Fitting a nanobody to the helical face of an HPt domain

The site on this HPt domain-containing protein from Herbaspirillum posed a problem of mixed chemistry. Its helices displayed methionine, leucine and alanine among polar and charged residues, so a binder had to cover nonpolar surface without stranding the groups that need water or a partner.

Target sequence: MNDNQYQHINPEPLLEAMGGDAAACRHMFGTFAQSAPATFGRLEDAIKADDAQQVKREAHSLKSMTALVGAGPLTDMLKAIEQQSRAEPPQSAQPQLPELKKLFAAVAGEVRHYVEQVGVPH

Starting nanobody, numbered sequentially along the chain: QVQLVESGGALVQPGGSLRLSCAASGFDDDDYLVRWYRQAPGKEREWVAAILVGLGFTTYEDSVKGRFTISRDDARNTVYLQMNSLKPEDTAVYYCAAEGAESLAYWRNPDDGTHWGQGTQVTVSS

All structures and binding outcomes were computed, and none was tested by experiment.

In the starting model, the binder's framework and CDR2 lay against target Met18, CDR1 reached target His60 and Ser64, and CDR3 stretched from target Pro13 to Lys79. This design was the first reference, the best design so far against which a trial was judged.

Trial 1 combined A50D/R108Q. Binder Ala50 had rested on target Met18, while binder Arg108 had grazed target Glu16. The variant was predicted to be a far poorer binder than the reference and was dropped. No reliable pose emerged, though a carboxylate beside methionine was a plausible liability.

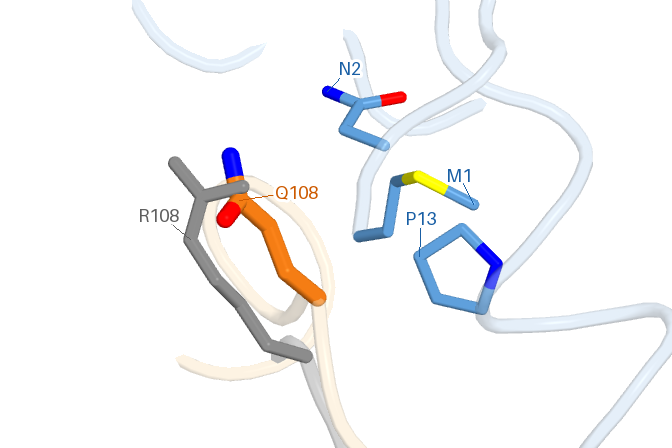
R108Q is shown with target Met1, Asn2 and Pro13, with the old side chain gray, the new one orange and target residues blue. Each close-up shows one of several predicted models, with close polar atoms joined by dashes; a bond that most other predictions lack is treated as absent in the text.

Trial 2 made L55R/W107T. Leu55 in CDR2 had packed against target Ser61, Ser64 and Met65, and Trp107 in CDR3 had brushed target Pro13. The modeled interface was plausibly more stable, and this became the reference. Binder Thr107 hydrogen-bonded to target Asn10, while binder Arg55 only skimmed the surface. The pose shifted, trading hydrogen bonds to the backbone of target Ala17 for contacts elsewhere, so the gain may have come from reseating the whole binder.

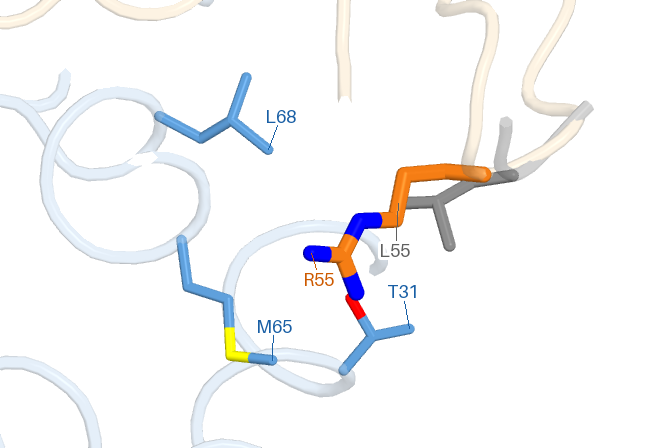
L55R is shown with target Thr31, Met65 and Leu68, the old binder laid onto the new pose.

Trial 3 introduced D29N/R35A in CDR1, where Asp29 had lightly touched target His60 and Arg35 had lain against target Ala17. Predicted binding was greatly diminished, and the reference stood. The variant had no dependable pose. Lost cover over Ala17 may have contributed, but the two substitutions were not separated.

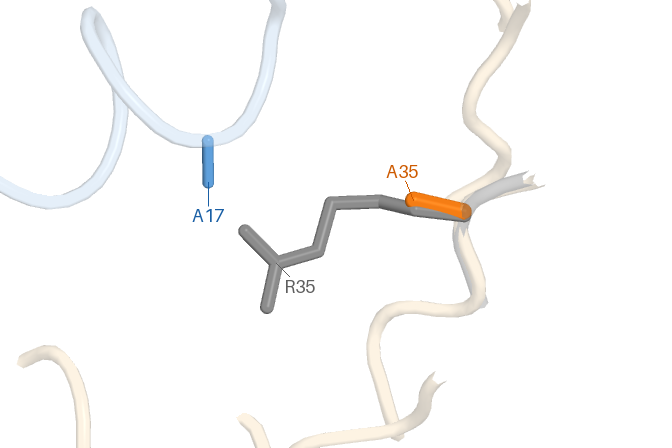
R35A is shown with target Ala17, the variant laid onto the earlier design's pose.

Trial 4 tested L52I alone, at a CDR2 position that contacted target Met28 and Leu68. It strengthened predicted binding and was kept. Ile52 retained both contacts and added target Met18, while binder Trp47 gained a hydrogen bond to the backbone of target Ala17. Moving the side-chain branch nearer the backbone apparently improved the fit to this nonpolar patch.

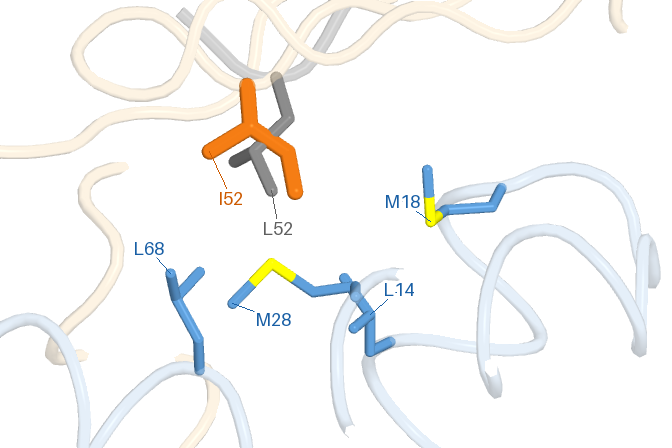
L52I is shown with target Leu14, Met18, Met28 and Leu68.

Trial 5 made Y106H/N109S in CDR3. Tyr106 had packed against target Gly72 and Asp76, hydrogen-bonding to the latter, and Asn109 had grazed target Glu16. No appreciable effect on affinity was expected, and the reference stayed. Binder His106 kept the hydrogen bond and Ser109 made no steady contact, suggesting that tyrosine's packing was dispensable.

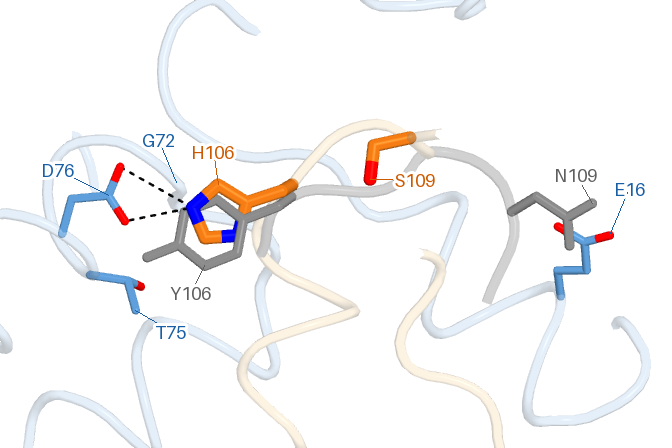
Y106H/N109S is shown with target Glu16, Gly72, Thr75 and Asp76.

Trial 6 combined R55L/Y106T/R108I/N109P. Of the binder residues replaced, only Tyr106, at target Gly72 and Asp76, had made more than glancing contact. The set was a large predicted setback and was discarded. None of the new residues held a steady contact. Threonine may have been too short to reach Asp76, and proline may have constrained CDR3.

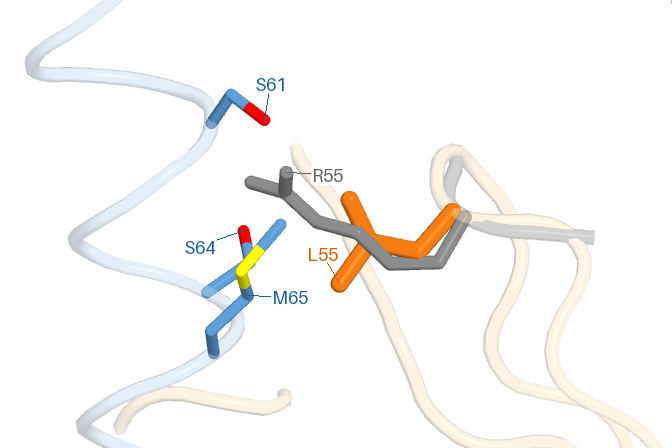
R55L is shown with target Ser61, Ser64 and Met65, the old binder laid onto the new pose.

Trial 7 introduced L104G/A105V in CDR3. Leu104 had covered target Pro13, Leu14 and Leu68, while its neighbor Ala105 sat against target Ala67 and Thr75. The variant was modeled as a much poorer binder and was set aside. It could not be placed with confidence. Glycine probably removed a hydrophobic anchor, and valine may have crowded a close approach.

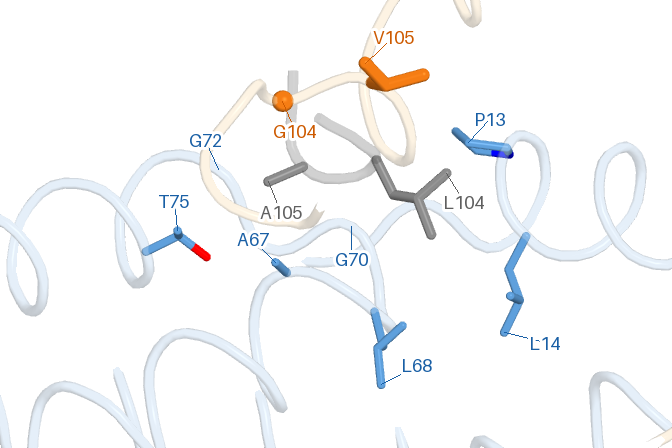
L104G/A105V is shown with target Pro13, Leu14, Ala67, Leu68 and Thr75, the variant laid onto the earlier design's pose.

Trial 8 made Y106N/P110V, replacing the CDR3 tyrosine at target Gly72 and Asp76 and a proline lying on target Pro13, Glu16 and Ala17. The computed interface was plausibly more stable, and both substitutions were carried forward. Binder Asn106 still hydrogen-bonded to Asp76, and binder Val110 still met Glu16 and Ala17. These contacts did not explain the gain.

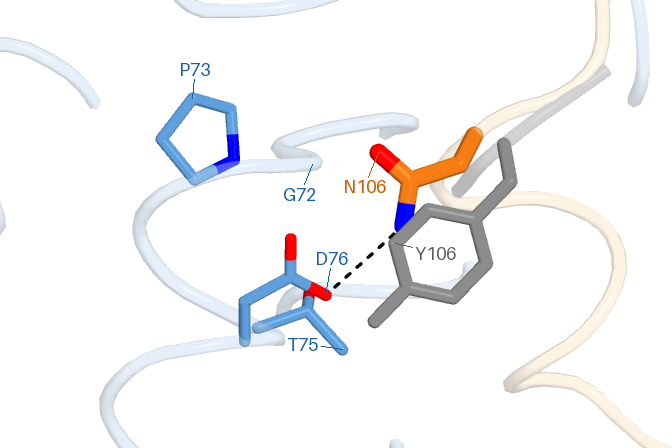
Y106N is shown with target Gly72, Pro73, Thr75 and Asp76.

Trial 9 combined D30T/R55N/A101F/E102M. In the binder, Asp30 had hydrogen-bonded to target His60, Arg55 had made light contacts, Ala101 had touched target Leu68, and Glu102 had formed a salt bridge with target Lys79. Predicted binding fell sharply, leaving the reference in place. New contacts formed, including binder Phe101 against target Ser64 and Ala67, but the salt bridge and CDR1 hydrogen bonds disappeared. The added packing seemingly could not repay those losses.

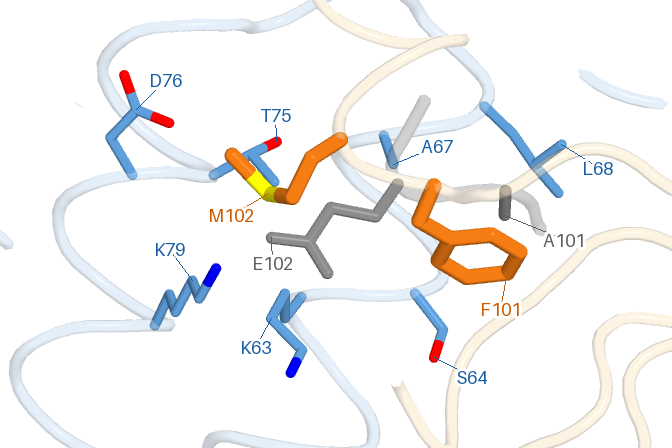
A101F/E102M is shown with target Lys63, Ser64, Ala67, Leu68, Thr75 and Lys79.

Trial 10 made D30N/R55L. Binder Asp30 had bonded to target His60, and binder Arg55 had skimmed target Thr31, Ser35, Met65 and Leu68. The pair greatly weakened modeled binding and was dropped. The leucine settled on target Met65, but CDR1 lost hydrogen bonds to target His60 and Ser64. Either substitution could have been responsible.

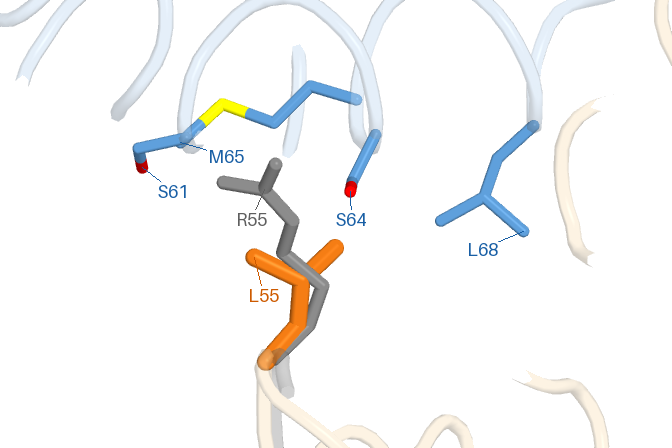
R55L is shown with target Ser61, Ser64, Met65 and Leu68, the old binder laid onto the new pose.

Trial 11 combined D30N/L33I/E99I/A101I. In CDR1, Asp30 had bonded to target His60 and Leu33 had brushed target Leu14, Ala17 and Leu68. In CDR3, Glu99 had lacked a steady partner and Ala101 had met Leu68. The predicted effect on affinity was beneficial, giving a new reference. Binder Ile101 spanned target Ala67 and Leu68, and binder Arg55 gained a hydrogen bond to target Ser64, while the other new residues made little or no contact. Broader nonpolar cover may have helped, though no substitution was isolated. Since D30N was tolerated here, R55L became the likelier culprit in trial 10.

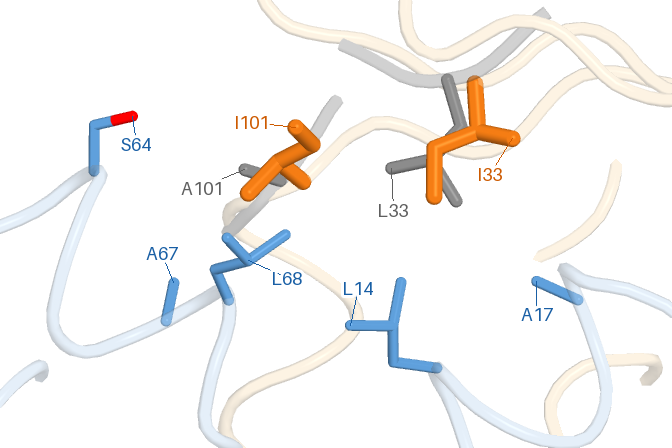
L33I/A101I is shown with target Leu14, Ala17, Ser64, Ala67 and Leu68.

Trial 12 made R55M/T59F in CDR2. Arg55 had bonded to target Ser64, while Thr59 had touched target Met18 and hydrogen-bonded to target Asp21. The pair was a major computed setback and was not kept. Both new side chains found nonpolar partners, but the hydrogen bonds vanished, and binder Ile52 and Phe57 lost contact with Met18. The added ring may have displaced its neighbors.

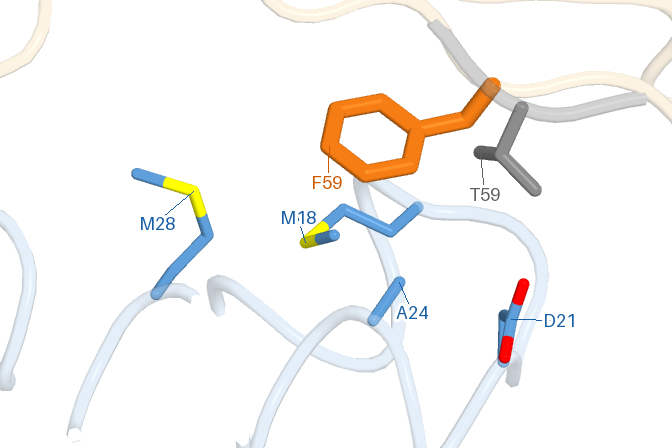
T59F is shown with target Met18, Asp21, Ala24 and Met28.

Trial 13 combined A50L/R55N/E102D/V110N. In CDR2, Ala50 had grazed target Ala17 and Met18, and Arg55 had bonded to target Ser64. In CDR3, Glu102 had paired with target Lys63 and Lys79, and Val110 had touched target Glu16. The variant was predicted to bind far more poorly, so the reference held. Binder Asp102 formed neither salt bridge, presumably for lack of reach. Binder Leu50 pressed against Met18, perhaps at the expense of binder Ile52, which lost that contact.

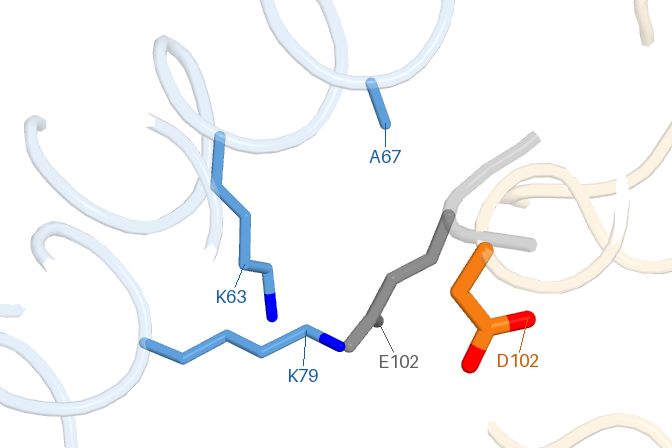
E102D is shown with target Lys63, Ala67 and Lys79.

Trial 14 introduced A50R/R55W/A105G/N109R. Besides the same CDR2 residues, it replaced binder Ala105, which had packed against target Ala67 and Thr75 and shared a backbone hydrogen bond with target Gly72, and binder Asn109, which had brushed target Glu16. The modeled interface was plausibly much less stable, and the set was rejected. Binder Arg50 and Trp55 made new contacts, but framework Trp47 lost its hold on target Ala17 and Met18, and binder Gly105 kept none of alanine's interactions. Crowding near the framework and a looser CDR3 were possible causes.

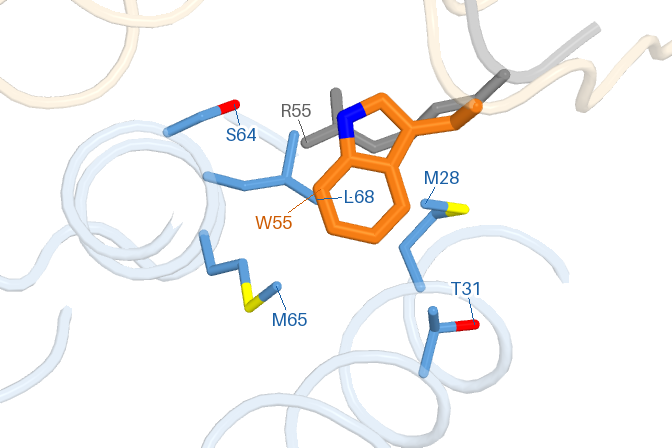
R55W is shown with target Met28, Thr31, Ser64, Met65 and Leu68.

Trial 15 tested N106F alone. Binder Asn106 had rested on target Gly72 and bonded to target Asp76. Predicted binding was preserved, and the reference was retained. The ring lay across target Gly72, Thr75 and Asp76, apparently offsetting the lost hydrogen bonds to Asp76 and to the Gly72 backbone.

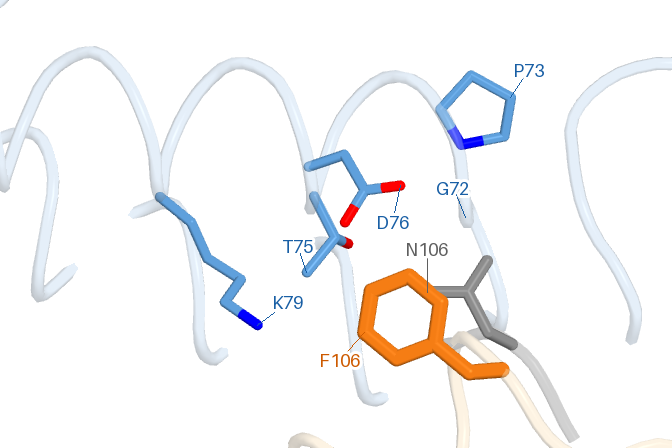
N106F is shown with target Gly72, Pro73, Thr75, Asp76 and Lys79.

The best design came from trial 11 and carried D30N/L33I/L52I/L55R/E99I/A101I/Y106N/W107T/P110V. Its interface was modeled with confidence, and it was predicted to bind far better than the starting nanobody.

Final sequence: QVQLVESGGALVQPGGSLRLSCAASGFDDNDYIVRWYRQAPGKEREWVAAIIVGRGFTTYEDSVKGRFTISRDDARNTVYLQMNSLKPEDTAVYYCAAIGIESLANTRNVDDGTHWGQGTQVTVSS

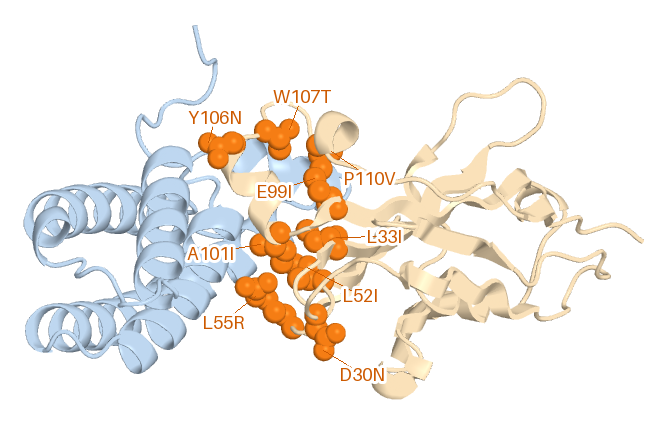
The final complex is shown with the target pale blue, the binder pale orange and the side chains that differ from the start as orange spheres.

Overall, the predictions favored closely fitted nonpolar side chains at the center: binder Trp47, Ile52 and Phe57 around target Met18, and binder Ile101 and Leu104 over target Leu68. Around these they favored polar partners of suitable reach, with binder Glu102 at target Lys63 and Lys79, binder Thr59 at target Asp21, and binder Arg55 at target Ser64. Binder position 106 accepted either a hydrogen-bonding amide or an aromatic ring.

Within the binder, the predictions disfavored enlarging Ala50 or Thr59, replacing Arg55, truncating Arg35, shortening or neutralizing Glu102, and putting glycine at 104 or 105. Each of these cautions rested on combined substitutions, and only L52I was shown to improve predicted binding on its own.